# Fitting a nanobody to the loops of a DUF1573 domain

How does a binder grip a site made mostly of loops? Here prolines, valine and methionine offer nonpolar surface but no side-chain hydrogen bonds, while neighbouring lysines carry charges that need water or a polar partner. The site belongs to a DUF1573 domain-containing protein from Alistipes indistinctus, and the binder is a nanobody. Every structure and binding outcome here comes from computation, not experiment.

Target sequence: MKRLSLILLLLFAAWGGLRAQPALTLLQKGYDLGSIPEDGGTVSRVYTFRNSGNAPLVVVRAETSCTCTKADISKKPVMPGQEGTVTVTYNPRRQHGAFNKAISIYTNVPGARYVVTLRGEVTVR

Starting nanobody: DVQLVESGGGLVQPGGSLRLSCAASESISNILLLAWYRQGPGEQRELVAVINPEGYASYADSVKGRFTISRDNAKNMVYLLMSNLRPEDTAVYYCNRLFAEPWGQGTQVTVSS

Folding the sequences together gives this model.
């Protein structure tokens, strides 16, 4: 009992001495839209992530490679253990054939870039 | 190094309200995350609320819906409006930025009938 209690106290003290660090864990890394029609309108998919760190996580921006793909981020800080989202909207208008879009997510985690993907095929009507 | 000084604590009855203030010694406009923490008797310090420069805020589940963090970048102030206070909210409250040390003296909030 005393040794177990001391170990638990030391673990808490060591944890309390750890550097505050946010961390992003993706719950979805990619979506496959399959075949979608060019004239069917935009398609949106939600990528959920969890703050697996011990400090607040902020998504600063999300970058896409074309105007056909837009990313909306939650501006709220994500508390440790809580979830946030990035919503990616694809516009198939004036597109055709197979696509595989990468969305780069930037946060307050130093040096880290997170990538999610959206793929599929646009069919002509 | 930004100094952050907490004030506005006191004794309040359950169900009451209190507004905490945090005065910064320098501009807070470029500080990405400012936060309120609290430490109850015999407990570890816990994050209560956090706010970014644009005013978007997030809260611990235990205070969500009852507490509101805000910041006034022009006055270099951070606030915590506490409503519907409960005895379990009794703690020393601290204001700080992410990754910052040292901690200030804090401000005591006591919720008791």
């Amino acid at each position: 009992m005393k040794r177990l209690s001391l170990i638990l106290l030391l673990l808490f003290a060591a944890w309390g001495g750890l550097r505050a660090q946010p961390a992003l864990t993706l719950l979805q890394k990619g979506y496959d839209l399959g075949s979608i029609p060019e004239d069917g309108g935009t398609v949106s998919r939600v990528y959920t992530f969890r703050n697996s760190g011990n400090a607040p996580l902020v998504v600063v921006r999300a970058e896409t490679s074309c105007t056909c793909t837009k990313a909306d981020i939650s501006k709220k800080p994500v508390m440790p253990g809580q979830e946030g989202t990035v919503t990616v909207t694809y516009n198939p208008r004036r597109q055709h054939g197979a696509f595989n879009k990468a969305i780069s997510i930037y946060t307050n985690v130093p040096g880290a870039r997170y990538v999610v993907t959206l793929r599929g095929e646009v069919t002509v009507r | 190094d930004v100094q952050l000084v907490e004030s506005g604590g006191g004794l309040v009855q359950p169900g009451g309200s209190l507004r905490l203030s945090c005065a910064a010694s320098e501009s807070i406009s470029n500080i990405l995350l400012l936060a309120w923490y609290r430490q109850g008797p015999g407990e570890q310090r816990e994050l209560v609320a956090v706010i970014n420069p644009e005013g978007y805020a997030s809260y611990a589940d235990s205070v969500k819906g009852r507490f509101t963090i805000s910041r006034d970048n022009a006055k270099n102030m951070v606030y915590l409006l506490m409503s519907n206070l409960r005895p379990e909210d009794t703690a020393v409250y601290y204001c700080n930025r992410l990754f910052a040390e040292p901690w200030g003296q804090g401000t005591q909030v006591t919720v008791s009938s």

Numbering is sequential along each chain, not by an antibody scheme. All mutations are in the binder, and each variant is compared with its parent, the best design so far.

## The edges of the interface

Q: Binder residues Ser29 in CDR1 and Pro53 in CDR2 make no steady contact with the target. Do Ser29 to Ala and Pro53 to Asn together gain or lose affinity?

A: They gain predicted affinity, and this variant becomes the parent. Neither new residue makes steady contact, so contacts do not explain the result. Replacing proline may relax the loop, but neither mutation is tested alone.

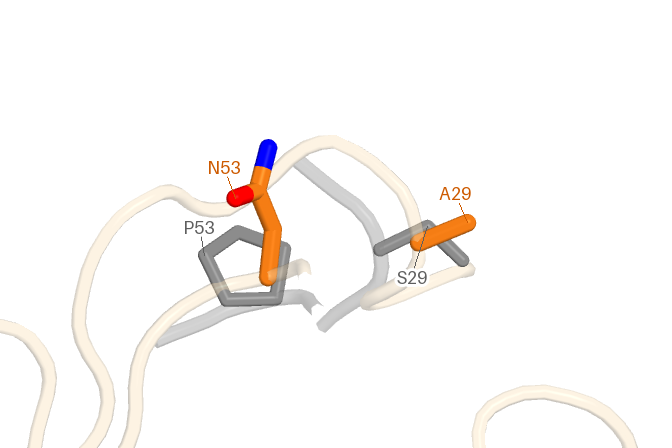
Ser29 to Ala and Pro53 to Asn, with old side chains gray and new ones orange; target residues, blue in these close-ups, are too distant to appear. Here and below, any dashes link polar atoms that lie close in one sampled model; the text goes by what most predictions agree on, which may be fewer bonds.

Q: Leu98 in CDR3 rests on the target's Pro56. True or false: Leu98 to Val weakens binding.

A: False; predicted binding is about the same, and the parent stays. Valine still reaches that proline, suggesting that a shorter nonpolar side chain suffices.

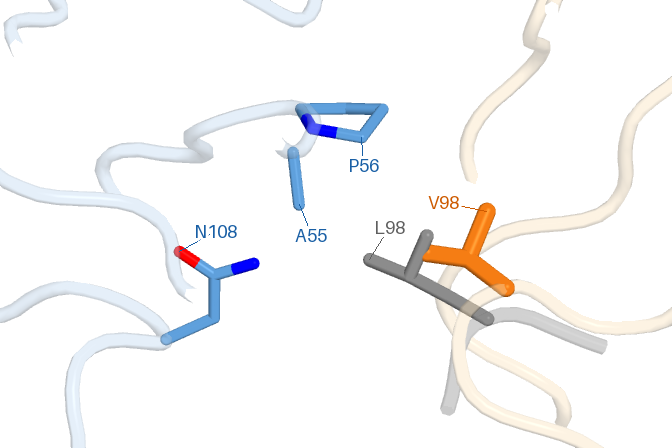
Leu98 to Val beside target Ala55, Pro56 and Asn108.

## The CDR2 face

Q: In CDR2, Val50 sits against the target's Pro56 and Pro77, and Tyr56 lies along its Lys75 and Lys76. Is Val50 to Trp with Tyr56 to Glu worth making?

A: Probably not; predicted binding falls sharply, and the variant cannot be placed confidently on the target. Tryptophan may crowd the prolines, and glutamate, though opposite in charge to the lysines, gives up a broad ring surface.

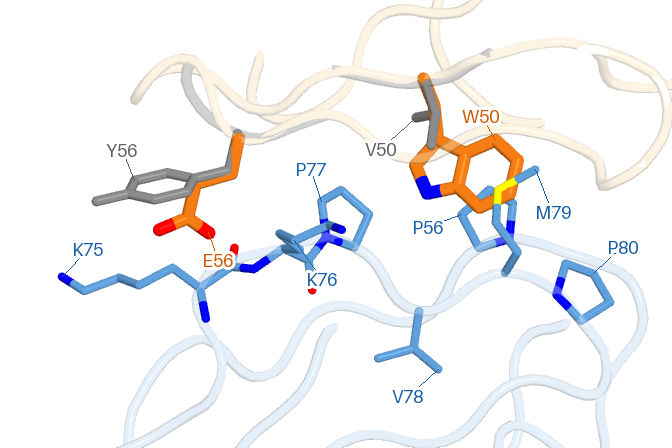
Val50 to Trp and Tyr56 to Glu, overlaid on the parent's pose, near target Pro56, Lys75, Lys76 and Pro77.

Q: Asn52 hydrogen-bonds to the backbone of the target's Lys75, while Tyr59 only grazes its Met79 and Gln82. Do Asn52 to Trp and Tyr59 to Leu raise or lower affinity?

A: They lower predicted affinity greatly, leaving no reliable binding geometry. Tryptophan may be too large for position 52, though the change at 59 could also contribute.

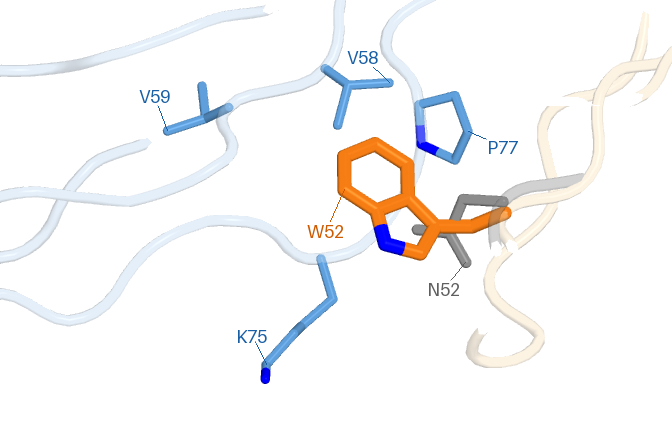
Asn52 to Trp, overlaid on the parent's pose, near target Val58, Lys75 and Pro77.

Q: The binder's Ser58 hydrogen-bonds to the backbone of target Pro77 and touches Pro77 and Met79; Tyr59 brushes the target. True or false: Ser58 to Tyr with Tyr59 to Pro weakens binding.

A: True; predicted binding is far weaker, and the pose is uncertain. Tyrosine probably cannot fit where serine meets the backbone, and proline could distort the binder's strand.

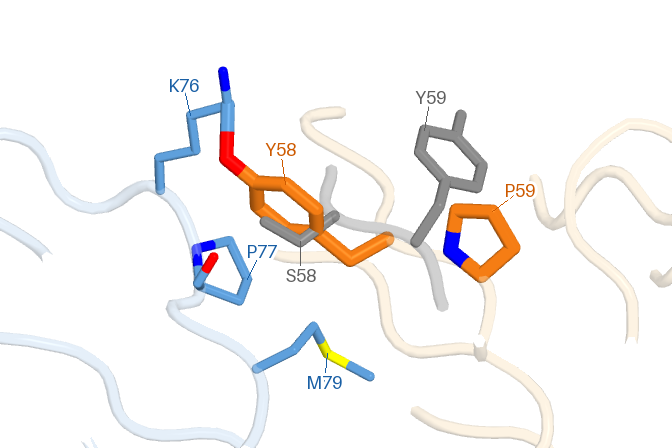
Ser58 to Tyr and Tyr59 to Pro near target Lys76, Pro77 and Met79.

Q: Val50 and Leu98 both touch the target's Pro56, and Val50 also meets Pro77. Would Val50 to Phe with Leu98 to Thr pay off?

A: Probably not; a large loss is predicted, with no dependable pose. Position 98 accepts valine, which resembles threonine in shape, so suspicion falls on the ring at 50. Threonine's polarity remains a possible cause.

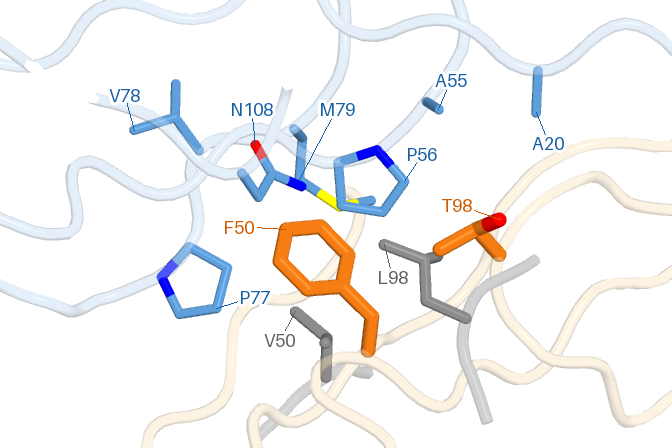
Val50 to Phe and Leu98 to Thr near target Ala55, Pro56, Pro77 and Met79.

## CDR1 and the neighbouring loops

Q: Leu33 in CDR1 nestles against the target's Val58 and Pro77. Does Leu33 to Phe gain or lose affinity?

A: It loses a great deal of predicted affinity. Phenylalanine keeps both contacts, and the target's Gln82 even gains hydrogen bonds to the binder's Asp61 and Tyr59 backbone. Those contacts do not explain the loss; perhaps the rigid ring fits less snugly.

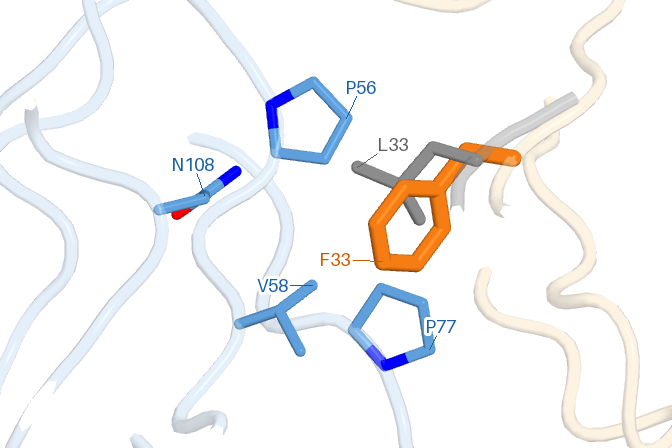
Leu33 to Phe near target Pro56, Val58 and Pro77.

Q: Asn30 in CDR1 has no lasting target contact. True or false: Asn30 to Gly weakens binding.

A: False; the prediction is essentially unchanged, and the parent is kept. Glycine makes no steady contact either, so this side chain seems to matter little.

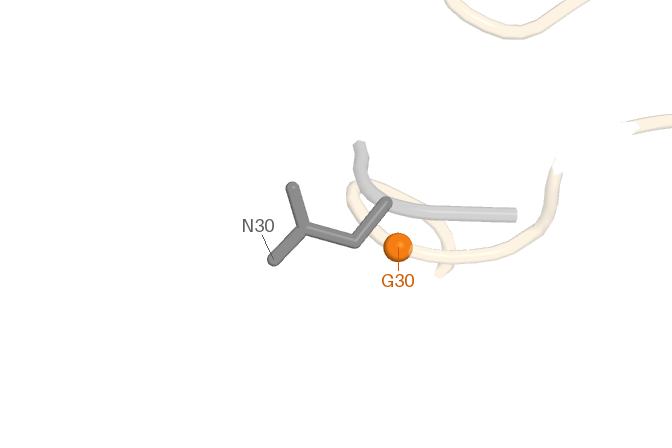
Asn30 to Gly, with no target residue near enough to draw.

Q: Leu33 touches the target's Val58 and Pro77, and Phe99 in CDR3 covers its Ala20, Pro22 and Ala55. Is Leu33 to Met with Phe99 to Met worthwhile?

A: Probably not; binding is predicted to fall. Met33 adds target Pro56 to its contacts, Val50 reaches target Met79, and the same two hydrogen bonds to Gln82 appear. However, Met99 retains only Ala20, so the lost ring coverage may outweigh these additions.

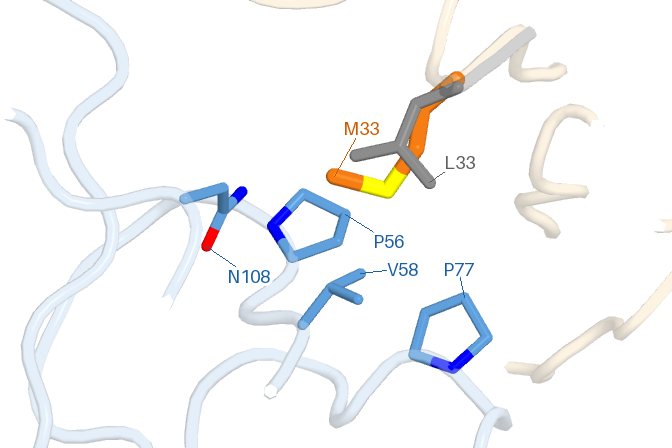
Leu33 to Met near target Pro56, Val58 and Pro77.

Q: In CDR2, Tyr56 lies on the target's Lys75 and Lys76, and Ser58 bonds to its Pro77 backbone. Do Tyr56 to Ala and Ser58 to Tyr raise or lower affinity?

A: They lower predicted affinity sharply, and no convincing pose emerges. Shifting the ring two positions probably uncovers the lysines and crowds the proline.

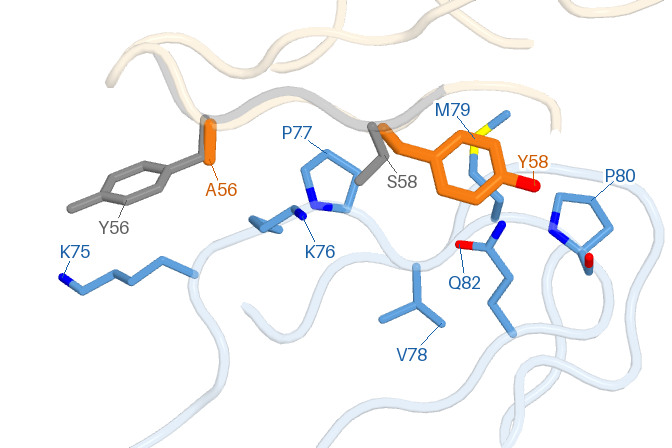
Tyr56 to Ala and Ser58 to Tyr, overlaid on the parent's pose, near target Lys75, Lys76, Pro77 and Met79.

Q: Leu32 skims the target's Val58 and Asn108, while Leu33 presses on its Val58 and Pro77. True or false: Leu32 to Phe with Leu33 to Lys weakens binding.

A: True; the predicted loss is large, and the placement is unreliable. Burying lysine's charge against nonpolar residues is a likely cost, though Phe32 may share the blame.

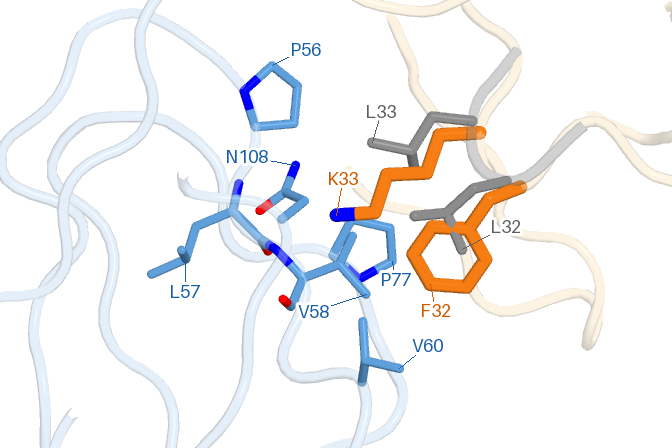
Leu32 to Phe and Leu33 to Lys, overlaid on the parent's pose, near target Val58, Pro77 and Asn108.

## Around the target's lysines and prolines

Q: Asn52 bonds to the target's Lys75 backbone, and Phe99 covers its Ala20, Pro22 and Ala55. Is Asn52 to Leu with Phe99 to Leu worth making?

A: Probably not; weaker binding is expected. Leu52 trades the hydrogen bond for contact with target Val58 and Pro77, while Leu33 loses Pro77, perhaps displaced by it. Leu99 holds only Ala20. Either mutation could be responsible.

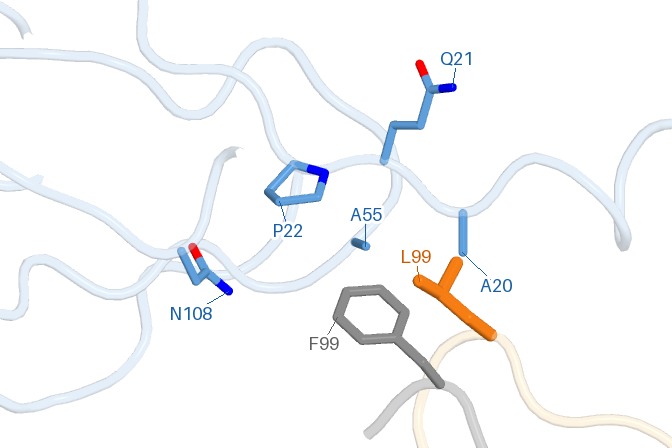
Phe99 to Leu near target Ala20, Pro22 and Ala55.

Q: Tyr56 rests on the target's Lys75 and Lys76, and Leu98 on its Pro56. Do Tyr56 to Phe and Leu98 to Met gain or lose affinity?

A: Neither, by prediction, so the parent stays. Both new residues keep those contacts. The ring lying along the lysines' hydrocarbon stems seems to matter more than tyrosine's hydroxyl.

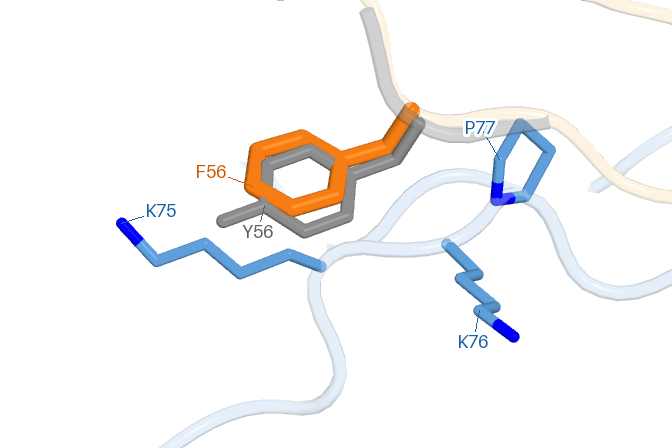
Tyr56 to Phe beside target Lys75, Lys76 and Pro77.

Q: Ser58 bonds to the target's Pro77 backbone and touches Pro77 and Met79. True or false: Ser58 to Asp weakens binding.

A: True, it is predicted to bind less well. Aspartate forms a salt bridge with target Lys76 and keeps Met79, but loses both interactions with Pro77. Unlike serine, charged aspartate cannot donate a hydrogen bond to a backbone carbonyl, and the salt bridge apparently does not compensate.

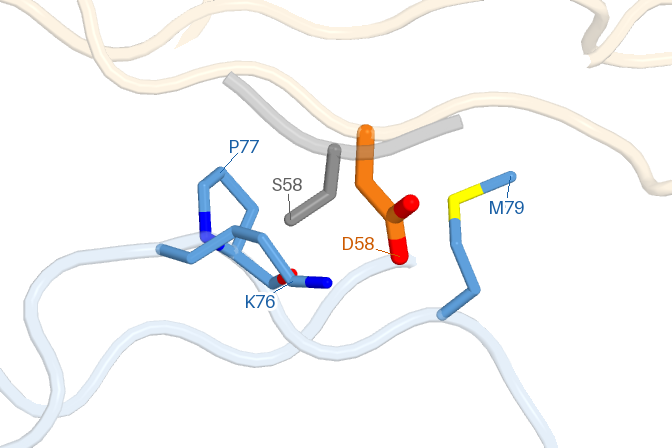
Ser58 to Asp near target Lys76, Pro77 and Met79.

Q: Asn52 makes a hydrogen bond to the target's Lys75 backbone. Would Asn52 to Thr pay off?

A: Probably, yes. A gain in binding is predicted, and this variant becomes the parent. Threonine gives up the hydrogen bond and settles against target Pro77. Its compact branch may add nonpolar contact without the crowding suspected for leucine or tryptophan.

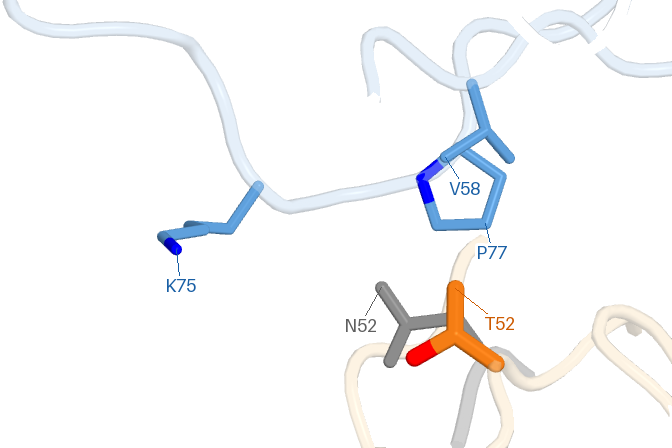
Asn52 to Thr near target Val58, Lys75 and Pro77.

Q: Val50 contacts the target's Pro56 and Pro77. Does Val50 to His raise or lower affinity?

A: It lowers predicted affinity greatly, with no trustworthy pose. This single mutation shows that a change at 50 can be enough, probably because histidine is too bulky and polar for the space by the prolines.

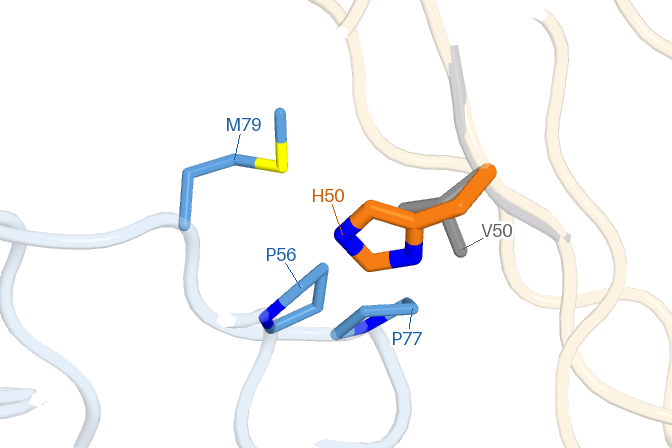
Val50 to His, overlaid on the parent's pose, near target Pro56, Pro77 and Met79.

Q: Leu33 meets the target's Val58 and Pro77, and Ser58 bonds to that proline's backbone and touches Met79. True or false: Leu33 to Trp with Ser58 to Gln weakens binding.

A: True; predicted binding drops steeply, and the pose is left unresolved. Both mutations add bulk beside target Pro77, and either might hold the surfaces apart.

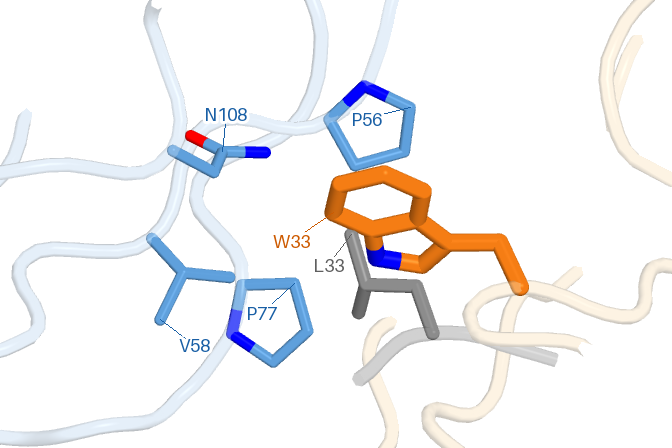
Leu33 to Trp near target Pro56, Val58 and Pro77.

Q: Val50 touches the target's Pro56 and Pro77, and in this parent Phe99 touches its Ala20 and Pro22. Is Val50 to Met with Phe99 to Trp worthwhile?

A: Probably not; binding is predicted to fall a long way. Met50 keeps both prolines and reaches target Met79, which the binder's Ser58 loses. Trp99 keeps Ala20 but exchanges Pro22 for Ala55. The larger side chains may disturb a close fit, though their effects cannot be separated.

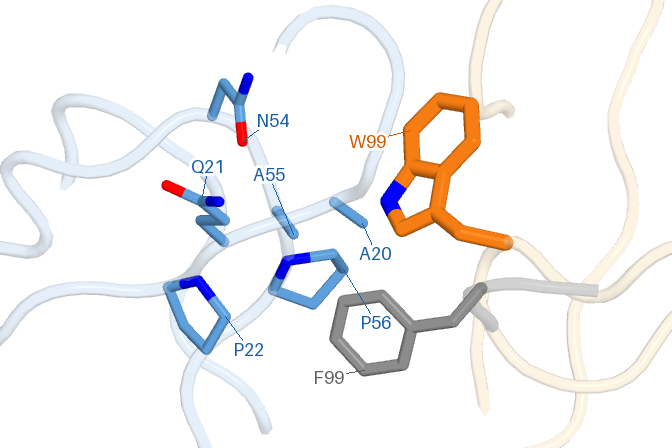
Phe99 to Trp near target Ala20, Pro22 and Ala55.

## The whole interface

The best design carries Ser29 to Ala, Asn52 to Thr and Pro53 to Asn. It is predicted to bind far better than the starting nanobody, with moderate confidence in the modelled interface.

Final nanobody: DVQLVESGGGLVQPGGSLRLSCAASESIANILLLAWYRQGPGEQRELVAVITNEGYASYADSVKGRFTISRDNAKNMVYLLMSNLRPEDTAVYYCNRLFAEPWGQGTQVTVSS

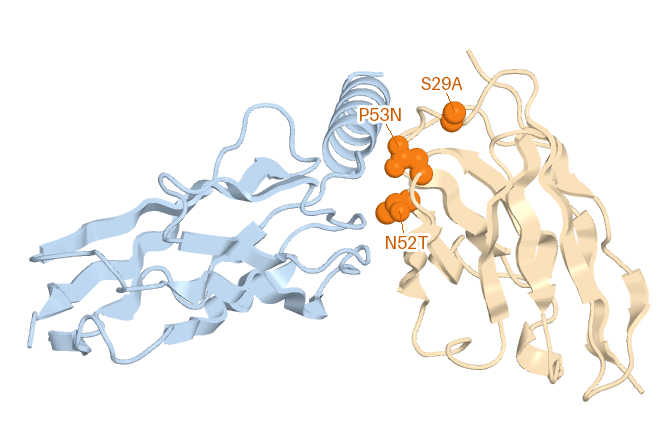
The final complex, with the target pale blue, the binder pale orange and the mutated side chains as orange spheres.

The predictions favor modest nonpolar side chains around the target's Pro56, Val58, Pro77 and Met79. The binder supplies Leu33, Val50 and the unvaried framework residue Leu47, joined by compact Thr52 and by Ser58, which hydrogen-bonds to the Pro77 backbone. Binder position 98 accepts leucine, valine or methionine against target Pro56.

Rings are favored on the flanks: tyrosine or phenylalanine at binder position 56 along the two lysines, and phenylalanine at 99 over target Ala20 and Pro22, although 99 is only varied alongside other mutations.

The predictions argue against extra bulk at binder positions 33, 50, 52 and 58, and against charge at 33 or 58. On this site, a close fit appears to count for more than an added hydrogen bond or salt bridge.